The surface this binder covers is made mostly of loops, where leucine and isoleucine side chains lie beside serines, an aspartate and exposed backbone groups. It belongs to a DUF2577 domain-containing protein from Eubacteriales, and the binder is a nanobody.

The target sequence is: MFLPEIQLSIKNYLETIKLTDYVYGEITSLSPLRIKIDQKLELPDSVIILTSNVIEKKIIVGVEEITINEGLQINDKVILLRVEKGQKFIVLSKVV

The starting nanobody is: QVQLQESGGGLEQAGDSLRLSCAASGLTISGYTMGWFRQAPGKEREFVAYISANGDDTYYTNSVKGRFTISRDNAKNTVYLQMNSLKPEDTAVYYCARGYGPYSTRGESNYAYWGQGTQVTVSS

This is the structural model for those sequences.
């Protein structure tokens, strides 16, 4: 009875190491930066990594400043990549 | 041409106070979260404090909470760090940084522009 025990140990190990996966989240605060990914789980600012896809970008056209990316706002829905054994979360993009 | 310039560092004794300034040129701090980080000899750079874009939210690492105060003057395009009750473990190069927007975070990867740093040395 060693194969089932080995399989259970491998399953438990794989679950513990929190392999790279995606999750959805919702912006709940900008300061401090907070993203809720589960009804009971809110990511703290220390584990969140922003990407250029989700930051505010403005350009100047003539004398006008035009916003070409609004950035993250409260209640925005995002998709995140869980990395570093669940220690960091990369905000890939807003979702509709 | 774009830079953050820290100033006000120096040699102090334990218990003393020191005020750091971070002047921005070529970029505005208005609308952006600002942070202070520090790097002690032989250690990785660590978060010290941030202040939100409008100044109403501040956060401090535990080792400086109650002793340091971050503030900003958007009209002068300058951020400050008031350091009271200095300890030898506060000895470090202090860096000012501007975020990518109003996102207040301890994560240094979320700060876009960095100053060159100012040395603070605290002797016992």
């Amino acid at each position: 009875m060693f194969l089932p025990e080995i399989q259970l140990s491998i399953k438990n190990y794989l679950e513990t190491i929190k392999l790279t996966d995606y999750v959805y989240g919702e912006i709940t605060s900008l300061s401090p930066l907070r993203i809720k990914i589960d009804q009971k789980l809110e990511l703290p600012d220390s584990v969140i990594i922003l990407t250029s896809n989700v930051i505010e970008k403005k350009i100047i056209v003539g004398v006008e400043e035009i916003t070409i990316n609004e950035g993250l706002q409260i209640n925005d829905k995002v998709i995140l990549l869980r990395v570093e054994k669940g220690q960091k979360f990369i905000v890939l993009s807003k979702v509709v | 041409q774009v830079q953050l310039q820290e100033s006000g560092g120096g040699l102090e004794q334990a218990g003393d106070s020191l005020r750091l300034s971070c002047a921005a040129s070529g970029l505005t701090i208005s609308g952006y979260t600002m942070g202070w980080f520090r790097q002690a000899p032989g250690k990785e750079r660590e978060f010290v404090a941030y202040i939100s874009a409008n100044g109403d939210d501040t956060y401090y690492t535990n080792s400086v909470k109650g002793r340091f105060t971050i503030s900003r003057d958007n009209a002068k395009n300058t951020v400050y760090l008031q350091m009271n009750s200095l300890k030898p473990e506060d000895t470090a190069v202090y860096y000012c940084a501007r975020g990518y927007g109003p996102y207040s975070t301890r994560g240094e990867s979320n700060y876009a522009y960095w100053g060159q740093g100012t040395q603070v040395t605290v002797s016992s």

Residues are numbered sequentially along each chain, without an antibody numbering scheme. Every structure and binding outcome here is computed, and none has been measured.

At the start, the binder's CDR3 loop supplies most contacts, through Tyr100, Tyr103, Ser104, Thr105, Arg106 and Asn110, while Asp57 in CDR2 hydrogen-bonds to target Ser31. Each variant is made from the best design so far, called the template, and compared with it.

Arg106Pro in the binder is predicted to weaken binding greatly. The arginine lies against target Asp45, forming a salt bridge and a backbone hydrogen bond, though it is also near the like charge of target Arg34. Proline has neither a charge nor a backbone NH, which may explain why no reliable pose emerges.

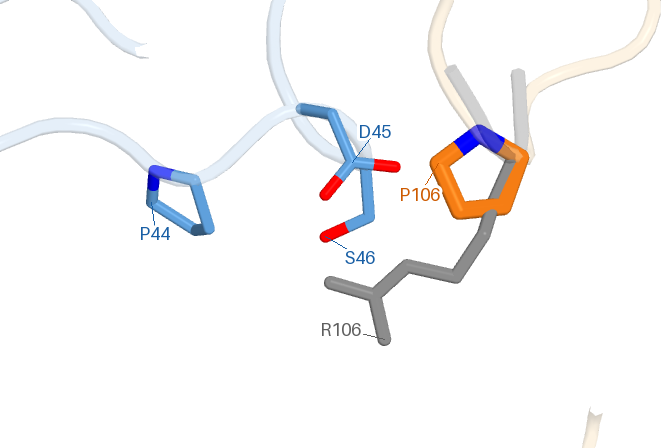
Arg106Pro overlaid on the template's pose near Pro44, Asp45 and Ser46, with the old side chain gray, the new one orange and target residues blue. These views use one predicted model apiece and draw its polar contacts as dashes; only those that persist from model to model count as bonds in the text.

The predicted affinity of the Tyr103Asn variant comes out far behind the template's. The tyrosine rests against target Leu30, Leu33, Leu50, Ile55 and Leu72, and hydrogen-bonds to the Leu72 backbone. A small polar amide probably cannot cover this hydrophobic patch, and the variant finds no convincing placement.

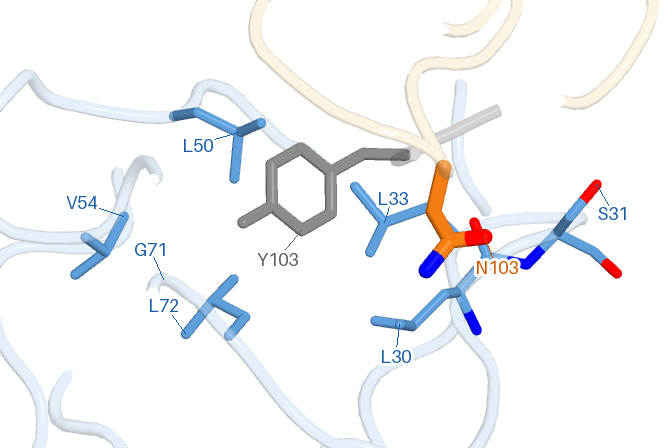
Tyr103Asn overlaid on the template's pose near target Leu30, Leu33, Leu50 and Leu72.

The computed effect of Thr105Asn on target engagement is a large reduction. Threonine hydrogen-bonds to the backbone of target Asp45. Asparagine can also form hydrogen bonds, but its polar atoms sit farther out and may miss this partner. Its pose is uncertain.

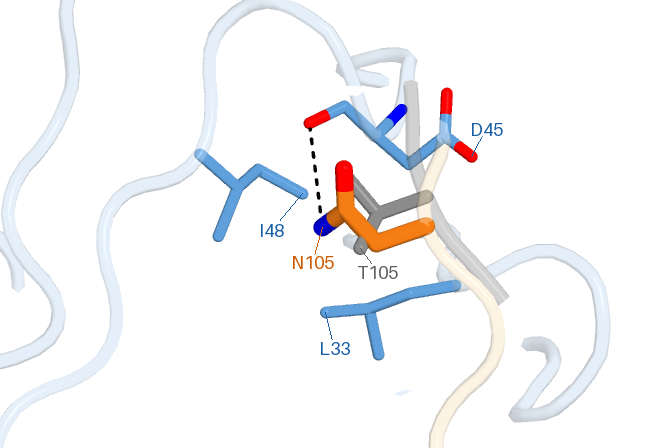
Thr105Asn with target Leu33, Asp45 and Ile48.

With Thr105Ala, the complex is expected to form far less readily. Alanine has no hydroxyl to offer the target's Asp45 backbone, and again no dependable pose results. Together, these two replacements suggest a need for a precisely placed hydroxyl.

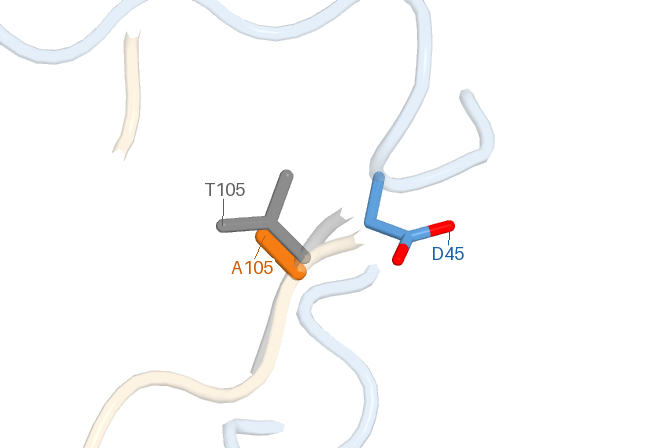
Thr105Ala beside target Asp45.

Against the template, Pro102Leu/Arg106Val is predicted to make a poorer binder. Pro102, in CDR3, only grazes target Leu30 and Ser31, while valine at 106 cannot form the salt bridge to Asp45. The pose is unreliable, and the two mutations' effects cannot be separated.

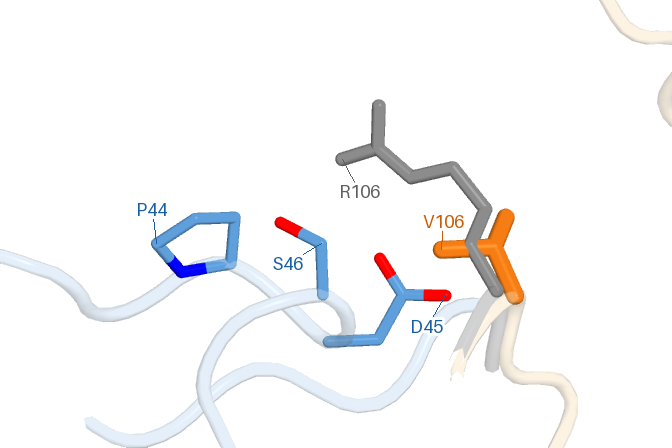
Arg106Val with target Pro44, Asp45 and Ser46.

Tyr50Glu/Ser104Ala sharply weakens predicted binding. Tyr50, in CDR2, skims target Ser31, Pro32 and Asp45. Ser104 sits against Ser31 and hydrogen-bonds to it, while its backbone pairs with those of target Leu30 and Leu33. Losing the hydroxyl, or bringing a negative charge near Asp45, could each explain why the variant has no clear pose.

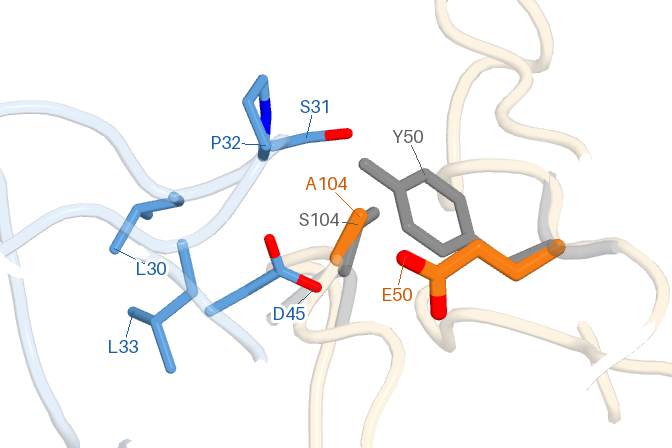
Tyr50Glu/Ser104Ala overlaid on the template's pose near target Leu30, Ser31, Pro32, Leu33 and Asp45.

In computed affinity, Arg106Lys falls behind the template. Lysine keeps the positive charge, yet the variant is not placed with confidence. Target Asp45 may need arginine's longer reach and its flat guanidinium group, which can donate several hydrogen bonds at once.

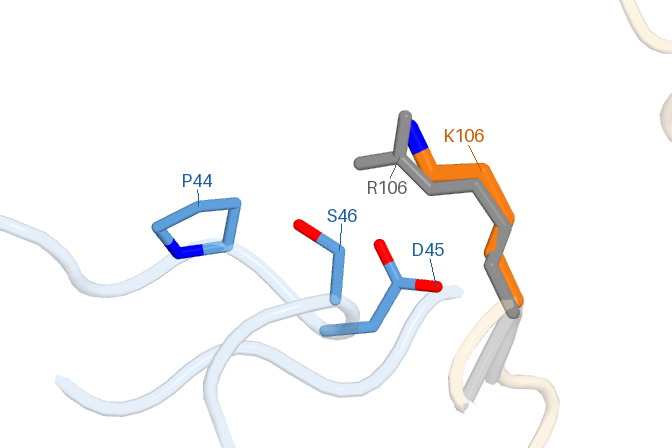
Arg106Lys with target Pro44, Asp45 and Ser46.

Under Pro102Arg/Ser104Ile, modelled engagement drops steeply. Isoleucine puts a branched hydrocarbon where serine bonds to target Ser31, and arginine replaces a lightly touching proline that may shape the loop. No trustworthy pose remains, and either mutation could be responsible.

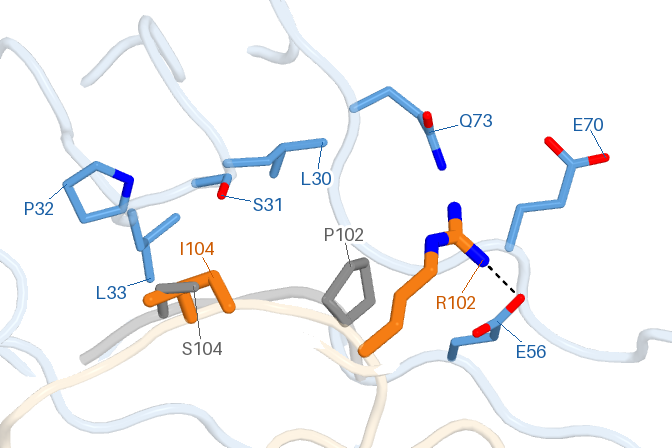
Pro102Arg/Ser104Ile with target residues including Leu30, Ser31, Leu33 and Glu70.

With Tyr100Val/Ser109Asn, the complex is expected to form far more readily. Valine keeps the tyrosine's contact with target Ile55 using a compact aliphatic side chain. Asparagine, also in CDR3, lies against target Ile49, which serine only brushes. A closer fit at either position could contribute, so the credit belongs to the pair. This variant becomes the template.

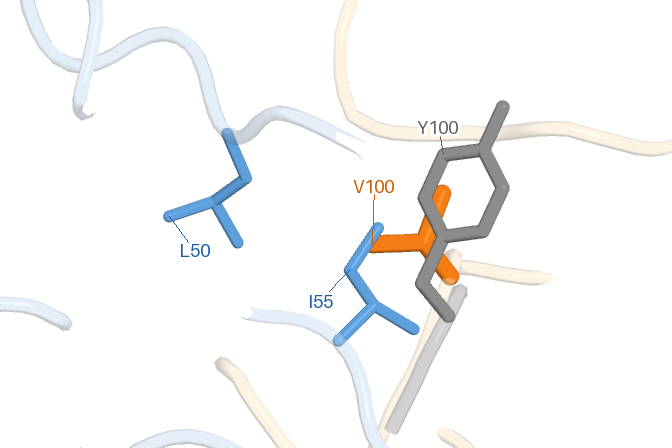
Tyr100Val with target Leu50 and Ile55.

Relative to this template, Pro102Ser is predicted to leave a poorer binder. Both residues make only glancing contact with target Leu30. Next door, however, binder Tyr103 loses its contact with target Leu33 and gains a hydrogen bond to the Val54 backbone. Proline's rigid ring probably helps position the tyrosine.

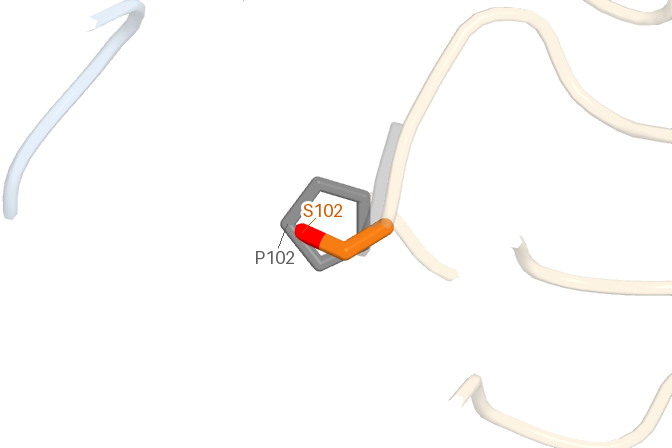
Pro102Ser, with no target residue close enough to be drawn.

Arg106Gln is predicted to weaken binding substantially. Glutamine keeps the backbone hydrogen bond and the packing with target Asp45, and binder Thr105 now leans on that residue too. The salt bridge is gone, however, along with the like-charge approach to target Arg34. The attraction to Asp45 appears to outweigh that repulsion.

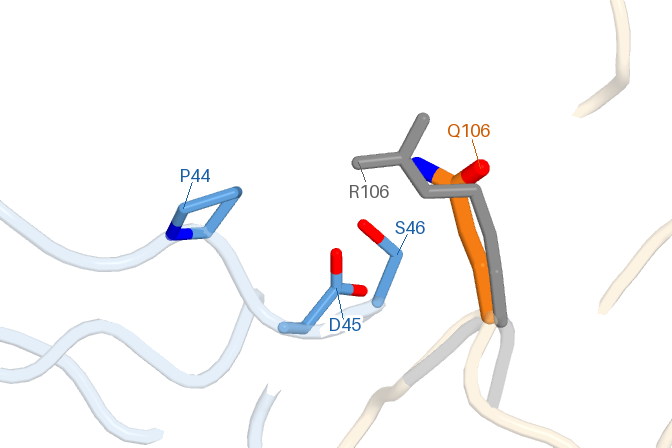
Arg106Gln with target Pro44, Asp45 and Ser46.

The predicted affinity of Gly107Ile comes out ahead of the template's. Glycine hardly reaches target Asp45 and Ser46, whereas isoleucine extends from CDR3 to Ser46, Val47 and Lys88. Elsewhere, binder Asp57 settles against target Ser31, and Asn109 loses contact with Ile49. The added buried surface plausibly explains the gain, and Ile107 joins the template.

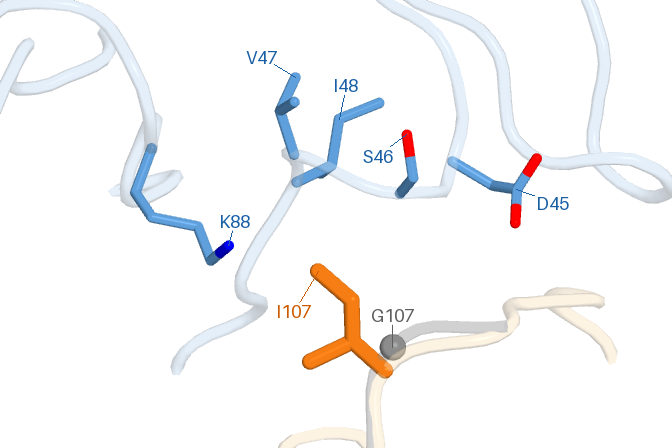
Gly107Ile with target Asp45, Ser46, Val47, Ile48 and Lys88.

The effect of Val100Ser is a reduction in computed engagement. Serine still touches target Ile55, so the contacts alone do not explain the loss. A small polar side chain may simply be a less suitable partner for isoleucine than valine is.

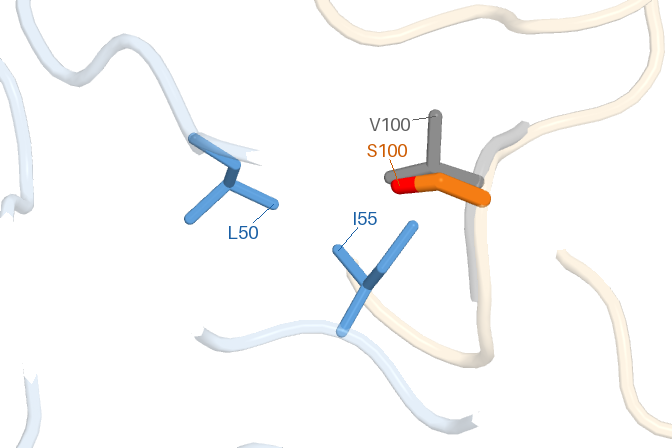
Val100Ser with target Leu50 and Ile55.

With Tyr103Gln, the modelled complex forms much less readily. Glutamine reaches target Leu33 and Leu50 but gives up Leu30 and Leu72, including the hydrogen bond to the Leu72 backbone. Binder Asn109 regains Ile49, while Asp57 loses its packing on Ser31. As with asparagine, an amide seems a poor substitute for a broad ring among leucines.

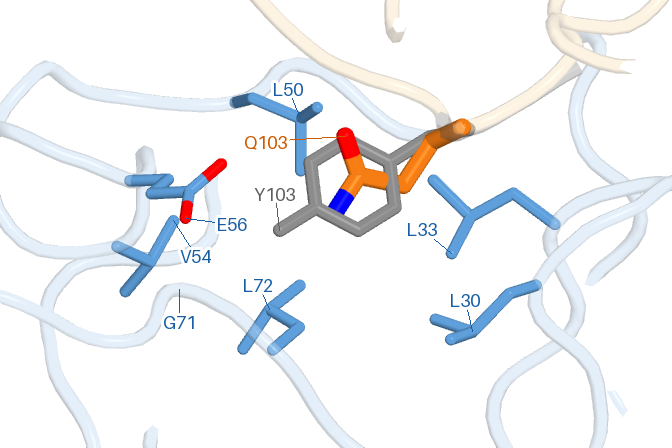
Tyr103Gln with target residues including Leu30, Leu33, Leu50 and Leu72.

Against the template, Ile107Arg is expected to give a far poorer binder. It puts a long, positively charged side chain where isoleucine meets target Ser46, Val47 and Lys88. Repulsion from the lysine or crowding is plausible, but without a reliable pose neither can be confirmed.

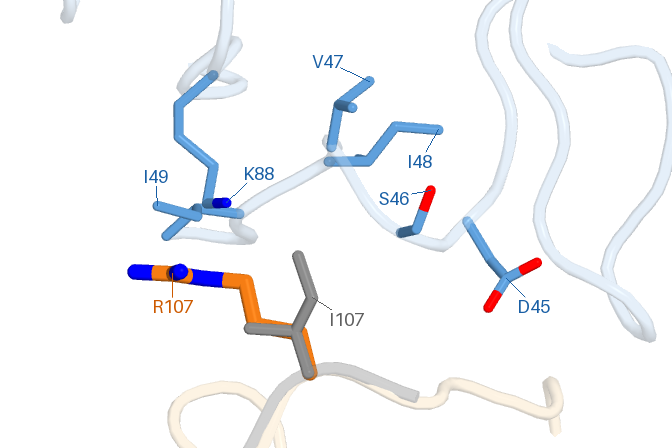
Ile107Arg overlaid on the template's pose near target Ser46, Val47 and Lys88.

Thr105Ser strengthens predicted binding. Serine keeps the hydrogen bond to the target's Asp45 backbone, and binder Asn109 returns to Ile49, although Ile107 now lies against only Ser46. Unlike asparagine or alanine, serine preserves the hydroxyl's position, and shedding the methyl group may let the loop settle better. Ser105 is carried forward.

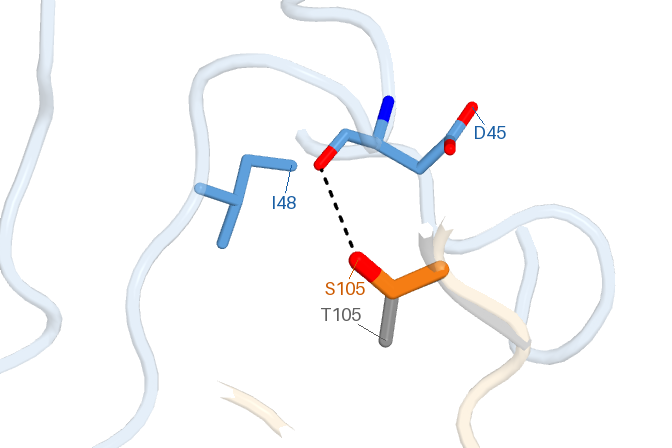
Thr105Ser with target Asp45 and Ile48.

The computed affinity of Tyr103Phe/Ile107Met falls far behind the template's. Phenylalanine keeps target Leu30, Leu33 and Leu50 but loses both the packing and the hydrogen bond at Leu72. Methionine touches Ser46 and Lys88, and binder Arg106 gains a hydrogen bond to Ser46. The missing tyrosine hydroxyl is a likely cause, though methionine's share is unknown.

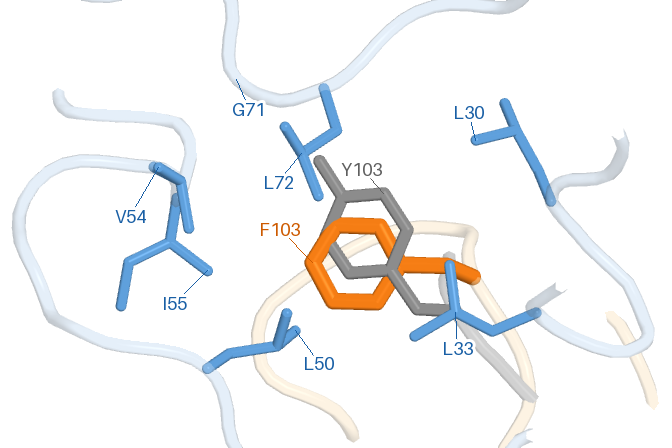
Tyr103Phe with target residues including Leu30, Leu33, Leu50 and Leu72.

The best design overall carries Tyr100Val/Thr105Ser/Gly107Ile/Ser109Asn. It is predicted to bind far better than the starting nanobody, and its interface is modelled with confidence.

Its sequence is: QVQLQESGGGLEQAGDSLRLSCAASGLTISGYTMGWFRQAPGKEREFVAYISANGDDTYYTNSVKGRFTISRDNAKNTVYLQMNSLKPEDTAVYYCARGVGPYSSRIENNYAYWGQGTQVTVSS

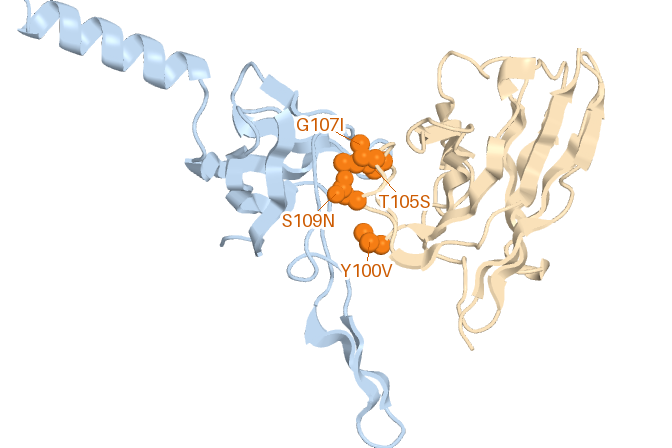
The final complex, with the target pale blue, the binder pale orange and the side chains that differ from the start as orange spheres.

For this target, the predictions favor a CDR3 that combines hydrophobic packing with precisely placed polar groups. Binder Tyr103 covers the target's leucine patch and bonds to the Leu72 backbone, apparently helped by Pro102. Arg106 pairs with target Asp45, and beside it position 105 needs a short hydroxyl side chain, preferably serine. Ser104 is worth keeping for its bond to target Ser31, although it was changed only alongside other mutations. Asp57 against Ser31, and Asn110 bonding to the backbone of target Ile48 and Leu50, persist in the final interface but remain untested.

Around this core, the predictions favor aliphatic side chains, with valine at 100 against target Ile55 and isoleucine at 107 against Ser46. Asn109, against Ile49, is supported only in combination with Val100. They argue against amides at 103, serine at 100 or 102, alanine or asparagine at 105, and arginine at 107 near target Lys88. At 106, even lysine falls short of arginine.